Student: What surface does this nanobody cover on its target, a serine/threonine-protein phosphatase from Advenella?

The target, possibly a single domain, is: MAYVHTFDLNRVGRDFVVGDIHGHYTKLMHALDNVAFDAGQDRLFSVGDLVDRGTENEPVVNLIGTGWFFPVCGNHDDYAIRYHRIGRMDEDNYRRNGGSWFIETSTDKREKLVAQLERLPMAIEVATINGRIGIVHADVPCRHWNNLERYLTSKSGRQRVMWSRDRFERQDTTRVDGVDHVIVGHNCHPDIITLGNVHHIDTGGWLPDEHKGHFTLLEISKPGLL

The starting nanobody is: DVQLQESGGGLVQAGGSLRLSCAASGSISSFETVGWWRQAPGKEREFVARITVGFPPELADSVKGRFTISIDSAENTLALQMNRLKPEDTAVYYCFAANSFLYWGQGTQVTVSS

Folding the sequences together gives this model.
């Protein structure tokens, strides 16, 4: 199957993209209620990182396949997959990065959760009135969006899409060609940070209340994106 | 909260070696990614090397075969071994560590004389 999942224009409702969720199901549902989200007509895309750190990880994972929730795979979703499938992740490191919930659950339950997480694509492309919108968790590993499927055939390409911080570390304003906008999470910041045509929307909705983070729920189906 | 401190910089002749160290206020092995960037005068900051948990180390093409990145568990430090140094390696070297946030050190000067 393709690593990039493509969605046509939504002709009946709205499209939103949400930043990193990290097991905050109740807060996510509240954010959707605040925009009167209609699961029968509206679509919610996600930059990934559905799990770790929060306390409601299974409810968030269970949104996969509902027909209105469309996440990409984030590095914390990949943490869980790799921990269970290949054992390459240091257990102590994973715990310190919010993975205790997964480590401490039964092997049978881990298998079911990972089977759901493995359904996540590496990237999403959505047709909108604002043009073609790309969604990846972290970074686009190539100059031109149309080359992304080829890059994702390699482990290195998949690693970079989910784990890279290069654009943010460099403050790199180079545009990703072949797409009008790219929406990512991964790098937490109180404001949306735009570098070229790449919009970083992890505004810390998953942070403890004393940090005053919020979910960015970006409506991509209305005129004048951003 | 997270503080990173580099050490080991200095002046060295071309062809020589230096070992940089980075200490963190917490455990260096607890981050998702740790690494080194450098900035030469009048240039943009550039990637040197990093370790991402569960993946092989990554090095910039310009330093492959000459530099080695490692975590020293006994000293709780991130290290950069720099061999066969060239004048173009002259820069301020910054340690970084990352999870959902990025943390940078203050930098240490490396000067390679011809």
């Amino acid at each position: 199957m393709a690593y990039v999942h493509t969605f046509d224009l939504n002709r009946v409702g709205r499209d939103f993209v949400v930043g990193d969720i990290h097991g905050h199901y109740t807060k996510l549902m509240h954010a959707l209620d605040n925009v009167a989200f209609d699961a029968g007509q509206d679509r919610l895309f996600s930059v990934g990182d559905l799990v770790d750190r929060g306390t409601e990880n299974e409810p968030v994972v269970n949104l996969i396949g509902t027909g209105w929730f469309f996440p990409v795979c984030g590095n914390h979703d990949d943490y869980a997959i790799r921990y269970h499938r290949i054992g390459r992740m240091d257990e102590d490191n994973y715990r310190r990065n919010g993975g205790s919930w997964f480590i401490e659950t039964s092997t049978d339950k881990r298998e079911k959760l990972v089977a759901q997480l493995e359904r996540l694509p590496m990237a999403i492309e959505v047709a909108t009135i604002n043009g073609r919108i790309g969604i990846v968790h972290a970074d686009v590993p190539c100059r031109h969006w149309n080359n992304l499927e080829r890059y994702l055939t390699s482990k290195s390409g998949r690693q970079r899409v989910m784990w890279s911080r290069d654009r943010f570390e460099r403050q790199d304003t180079t545009r990703v060609d072949g797409v009008d906008h790219v929406i990512v999470g991964h790098n937490c910041h109180p404001d949306i940070i735009t570098l070229g045509n790449v919009h970083h929307i992890d505004t810390g909705g998953w942070l403890p209340d004393e940090h005053k983070g919020h979910f960015t729920l970006l409506e991509i189906s209305k005129p004048g994106l951003l | 909260d997270v503080q990173l401190q580099e050490s080991g910089g200095g002046l060295v002749q071309a062809g020589g070696s230096l070992r940089l160290s980075c200490a963190a206020s917490g455990s260096i092995s607890s981050f998702e990614t740790v690494g080194w960037w450098r900035q030469a005068p009048g240039k943009e900051r550039e990637f040197v090397a990093r370790i991402t948990v569960g993946f092989p180390p990554e090095l910039a093409d310009s330093v492959k075969g000459r530099f080695t990145i490692s975590i020293d568990s006994a000293e709780n430090t991130l290290a950069l071994q720099m061999n066969r140094l060239k004048p173009e390696d002259t820069a301020v070297y910054y340690c970084f560590a990352a999870n959902s946030f990025l943390y940078w050190g203050q930098g240490t000067q490396v000067t390679v004389s011809s």

Tutor: It covers a patch of helices and loops with both charged and aromatic side chains. Structures and outcomes here are computed, not measured, with each mutation's effect inferred from the predicted interface. Numbering is sequential along each chain, not an antibody scheme. Each design is compared with its parent, the best so far.

Student: What does Ser30→Asp do in the binder's CDR1?

Tutor: It is computed to be unfavorable and is dropped. Like serine, aspartate rests against target Arg96 and hydrogen-bonds through the backbone to target Asn97. It adds a salt bridge to Arg96, so the contacts don't explain the setback.

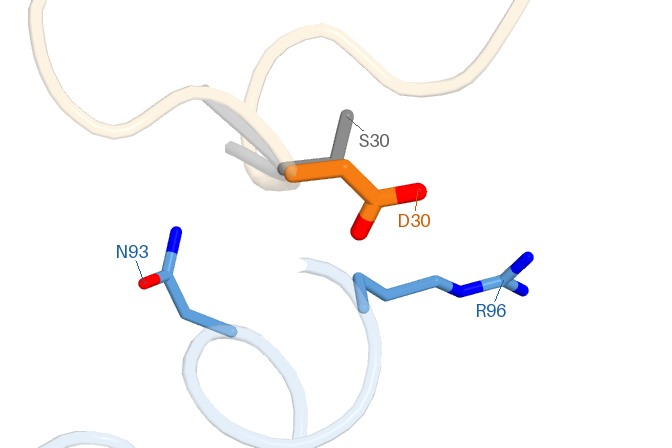
Ser30→Asp by target Asn93 and Arg96, with the old side chain gray, the new one orange and target residues blue. Here and below, any dashes link polar atoms that lie close in one sampled model; a bond that most other predictions lack is treated as absent in the text.

Student: And Leu102→Arg, in CDR3?

Tutor: The modelled interface deteriorates. Leucine lies against target Arg165, Phe168 and Glu169. Arginine pairs with Glu169 but brings positive charge near Arg165, and binder Ser100 and Phe101 lose hold of target Cys188. Repulsion and a disturbed loop may outweigh the salt bridge.

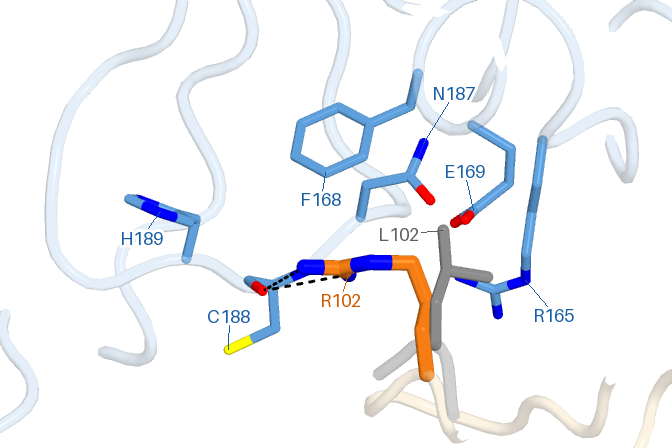
Leu102→Arg near target Arg165, Phe168 and Glu169.

Student: What about Ser27→Arg, in CDR1?

Tutor: Predicted affinity is about the same, so the parent stands. Serine only grazes target Arg96, and this peripheral position seems to tolerate a like charge.

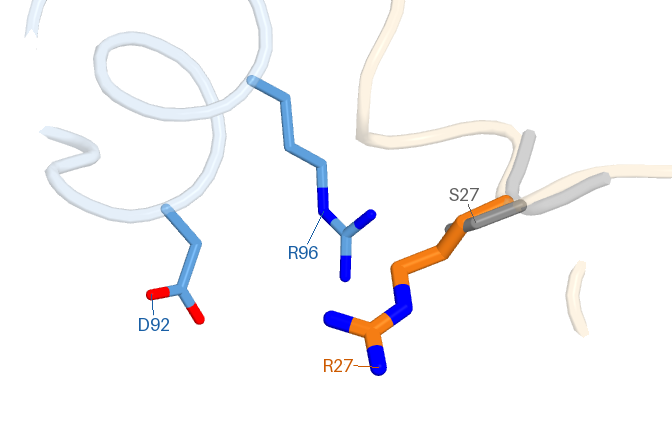
Ser27→Arg near target Asp92 and Arg96.

Student: How does Asn99→Met fare in CDR3?

Tutor: It is expected to reduce affinity sharply. The backbone hydrogen bond to target Arg165 survives, so the contacts leave this unexplained. Perhaps a long, nonpolar side chain suits this charged neighborhood poorly.

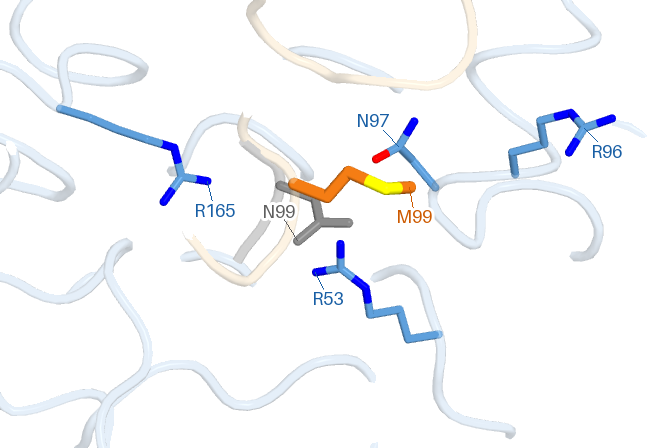
Asn99→Met near target Arg53, Arg96, Asn97 and Arg165.

Student: And Phe101→Pro, in the same loop?

Tutor: Predicted affinity is far lower. Phenylalanine nestles against target Cys188 and Leu207, whereas proline makes no lasting contact. Binder Ser100 also loses its hydrogen bonds to target Arg53 and Cys188, suggesting that proline distorts the loop.

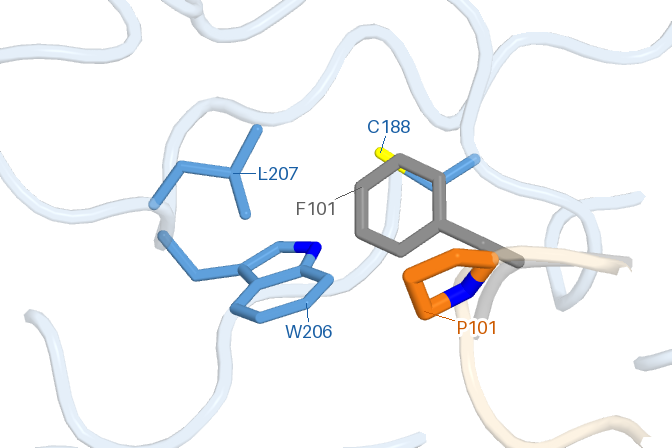
Phe101→Pro near target Cys188, Trp206 and Leu207.

Student: What if Ser29→Gln and Ser30→Asp in CDR1 accompany Gly54→Phe in CDR2?

Tutor: The modelled interface improves, and this becomes the parent. Gln29 keeps the backbone hydrogen bond to target Asn93, and Asp30 again pairs with target Arg96. Where glycine only brushes target Arg82, phenylalanine fits against Tyr79, Arg82, Met89 and Trp163. Filling that largely hydrophobic pocket is a plausible cause, but this design cannot apportion the credit.

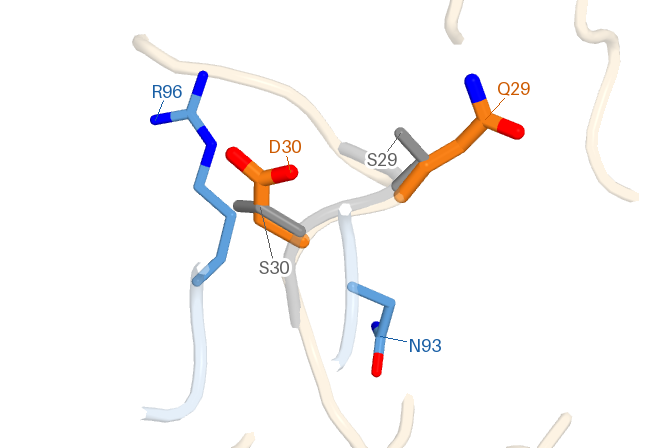
Ser29→Gln and Ser30→Asp near target Asn93 and Arg96.

Student: Then Glu32→Asp, in CDR1?

Tutor: It is expected to enhance affinity and is carried forward. Glutamate reaches target Arg53, Asn75, His76, Tyr79, Trp163 and Arg165. Aspartate keeps only the Trp163 packing and the Arg165 salt bridge, while binder Gln29 gains a hydrogen bond to target Asn93. The shorter acid may fit with less strain, though the contacts alone would not suggest a gain.

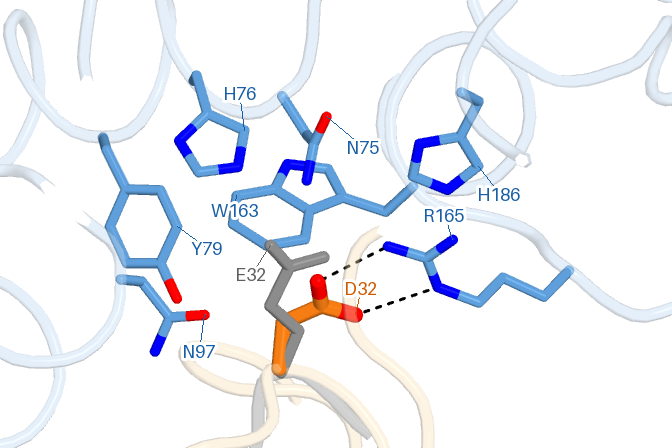
Glu32→Asp near target Asn75, His76, Tyr79, Trp163 and Arg165.

Student: What follows from Val53→Gln, in CDR2?

Tutor: It is computed to be strongly unfavorable. Valine sits against target Tyr79 and Trp163. Glutamine hydrogen-bonds to target Tyr79 and Asn93, but binder Gln29 loses its new bond and binder Phe55 leaves target Arg82. A longer, polar side chain probably crowds the site.

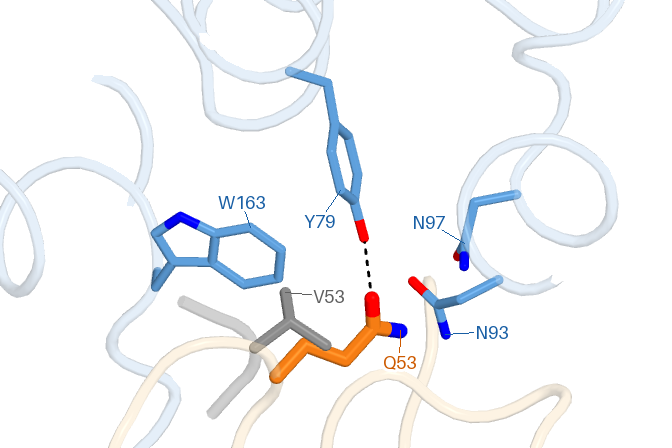
Val53→Gln near target Tyr79, Asn93 and Trp163.

Student: And Ser100→Asp, in CDR3?

Tutor: It is computed to be neutral and is not kept. Both residues touch target Trp206 and bond backbone to backbone with target Cys188. Aspartate adds a salt bridge to target Arg53, possibly offset by repulsion from target Asp49.

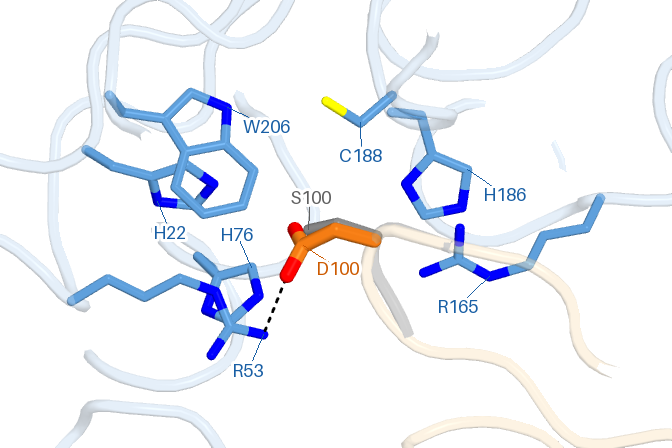
Ser100→Asp near target Arg53, Cys188 and Trp206.

Student: How about Asp32→Ser, Phe54→Leu and Leu102→Asn together, across the CDRs?

Tutor: The modelled interface deteriorates severely, and the binder cannot be placed reliably. The mutations remove the charge facing target Arg165, the ring in the pocket, and the leucine against target Phe168 and Glu169. None can be blamed individually.

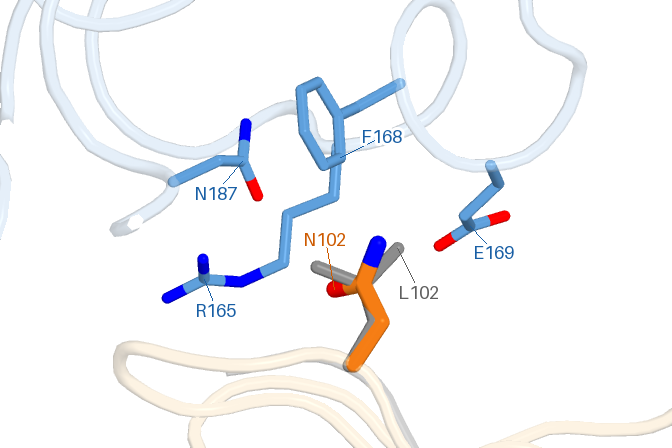
Leu102→Asn, laid onto the parent's pose, near target Arg165, Phe168 and Glu169.

Student: What does Phe54→Tyr do in CDR2?

Tutor: It is expected to hurt greatly. Tyrosine still touches target Tyr79 and Met89 and hydrogen-bonds to the backbone of target Asp90, but gives up Arg82 and Trp163. Accommodating the hydroxyl may shift the ring from its seat.

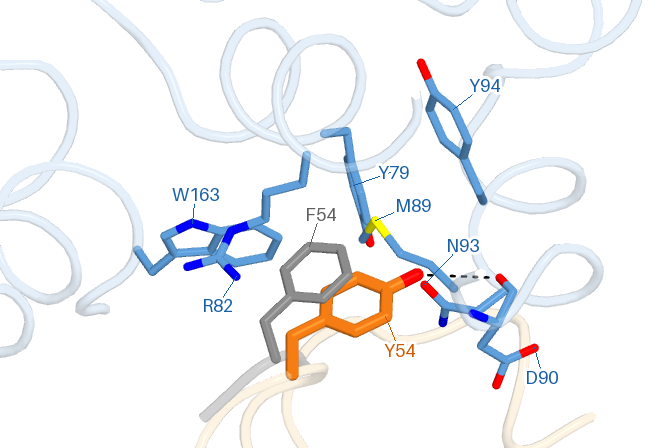
Phe54→Tyr near target Tyr79, Arg82, Met89, Asp90 and Trp163.

Student: And Leu102→Ile, in CDR3?

Tutor: The modelled interface holds level, and leucine stays. Both lie against target Phe168 and Glu169, so either hydrophobic shape seems to serve.

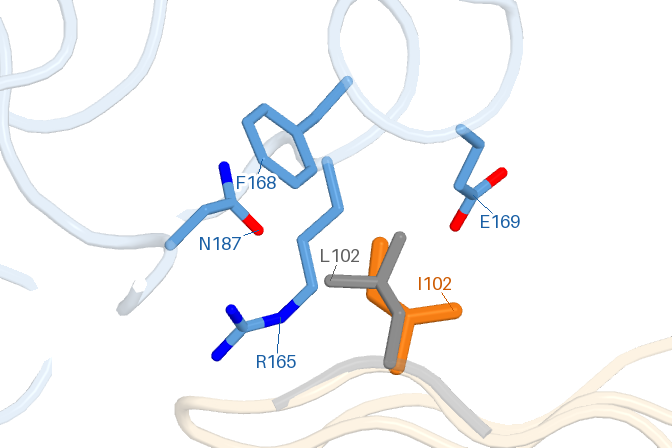
Leu102→Ile near target Phe168 and Glu169.

Student: What of Phe54→His, in the CDR2 loop?

Tutor: Predicted affinity is much lower. Histidine hydrogen-bonds to target Tyr79 and Arg82 but loses Met89, and binder Gln29 and Phe31 lose bonds to target Asn93. As with tyrosine, polar bonds seem a poor trade for phenylalanine's packing.

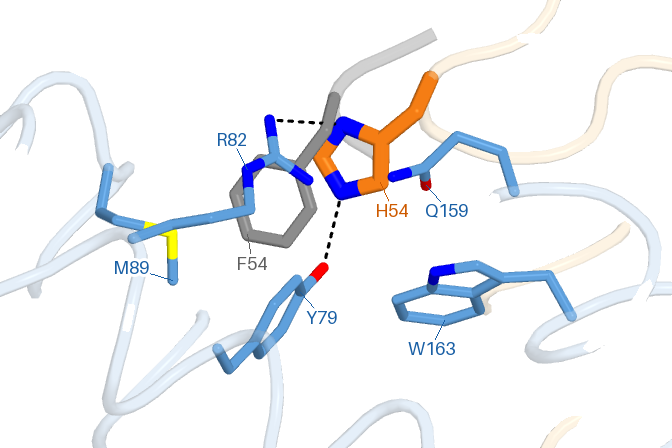
Phe54→His near target Tyr79, Arg82, Met89, Gln159 and Trp163.

Student: How does Phe96→Ser turn out, at the base of CDR3?

Tutor: It is computed to be favorable, giving a new parent. Phenylalanine presses on target Glu169, which serine scarcely reaches. Binder Trp37 loses its hydrogen bond to Glu169, and binder Leu102 leaves target Phe168. These losses don't explain the gain, although removing a bulky ring beside a carboxylate might relieve crowding.

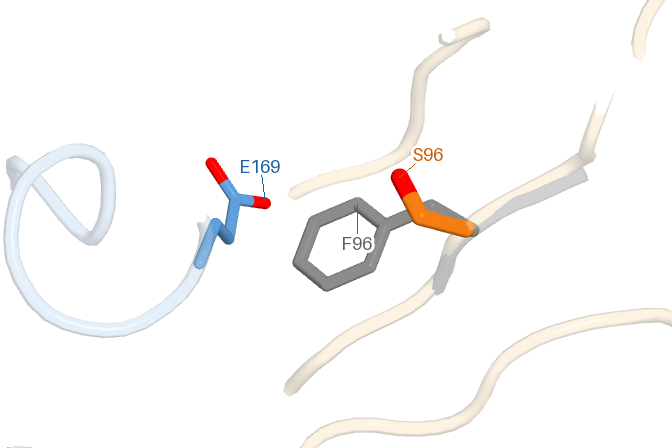
Phe96→Ser near target Glu169.

Student: And Phe54→His on this parent?

Tutor: It is expected to reduce affinity, though less steeply than before. Histidine again gains bonds to target Tyr79 and Arg82 while losing Met89. A salt bridge from binder Glu58 to target Arg160 appears, but evidently does not compensate.

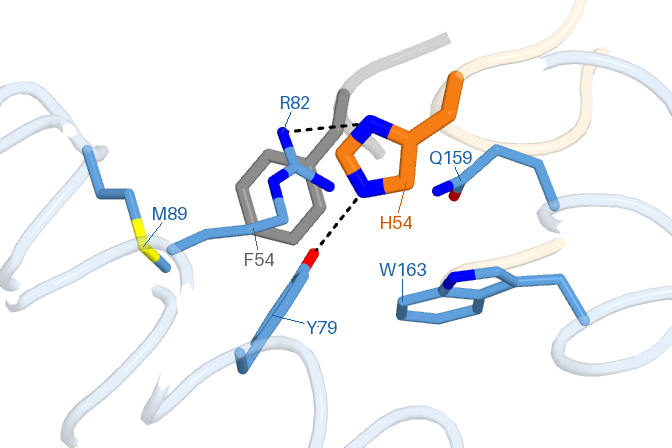
Phe54→His near target Tyr79, Arg82, Met89 and Trp163.

Student: What about Ser100→Asp on the same parent?

Tutor: Predicted affinity is essentially unchanged, so serine remains. The salt bridge to target Arg53 forms again, but nearby target Asp20, Asp49 and Asp202 may cancel its benefit.

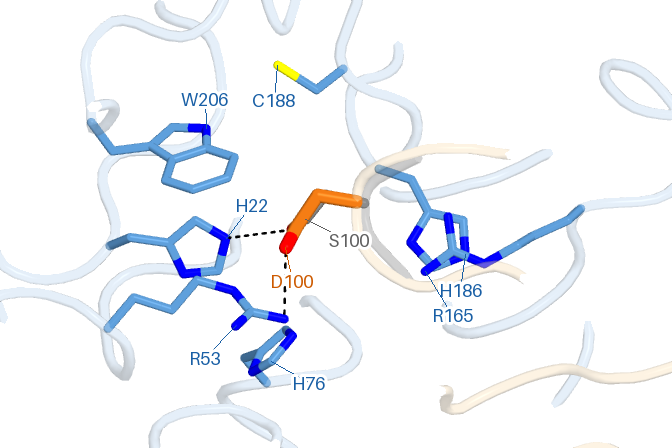
Ser100→Asp near target Arg53, His186, Cys188 and Trp206.

Student: And Val53→Ala, in CDR2?

Tutor: It is expected neither to help nor to hurt, and valine stays. Alanine keeps target Trp163 but no longer reaches Tyr79, so that contact appears dispensable here.

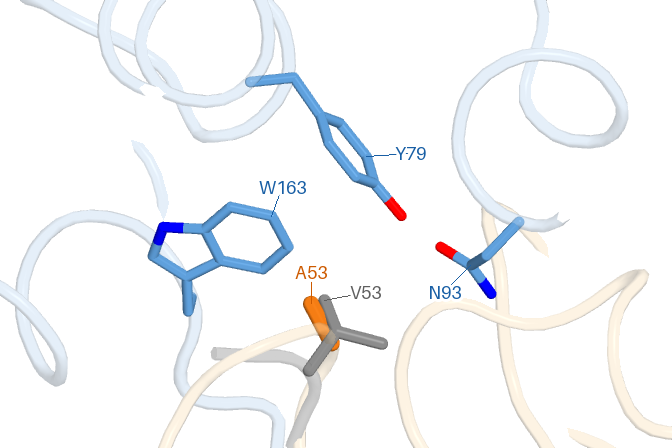
Val53→Ala near target Tyr79, Asn93 and Trp163.

Student: Which design is best overall?

Tutor: The one combining Ser29→Gln, Ser30→Asp, Glu32→Asp, Gly54→Phe and Phe96→Ser. Its modelled interface is far better than the starting one and is predicted with confidence.

Its sequence is: DVQLQESGGGLVQAGGSLRLSCAASGSIQDFDTVGWWRQAPGKEREFVARITVFFPPELADSVKGRFTISIDSAENTLALQMNRLKPEDTAVYYCSAANSFLYWGQGTQVTVSS

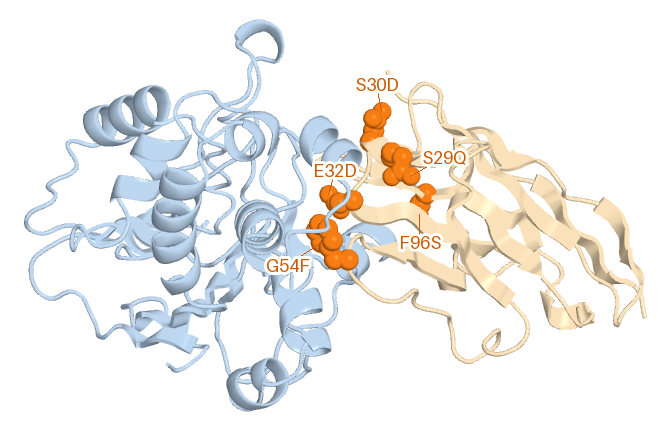
The final complex, with the target pale blue, the binder pale orange and the mutated side chains as orange spheres.

Student: What does this target want from a binder?

Tutor: The predictions favor phenylalanine at binder position 54, filling the pocket of target Tyr79, Arg82, Met89 and Trp163, with a small nonpolar neighbor at 53. At 32 they favor a short acid facing target Arg165. In CDR3 they favor a small residue at 96, asparagine at 99, phenylalanine at 101 against target Cys188 and Leu207, and leucine or isoleucine at 102. Positions 27 and 100 tolerate the charges tried, without gain.

They disfavor polar rings at 54, glutamine at 53, methionine at 99, proline at 101 and arginine at 102. On this surface, an added salt bridge or hydrogen bond is no guarantee of higher predicted affinity, especially when it costs packing.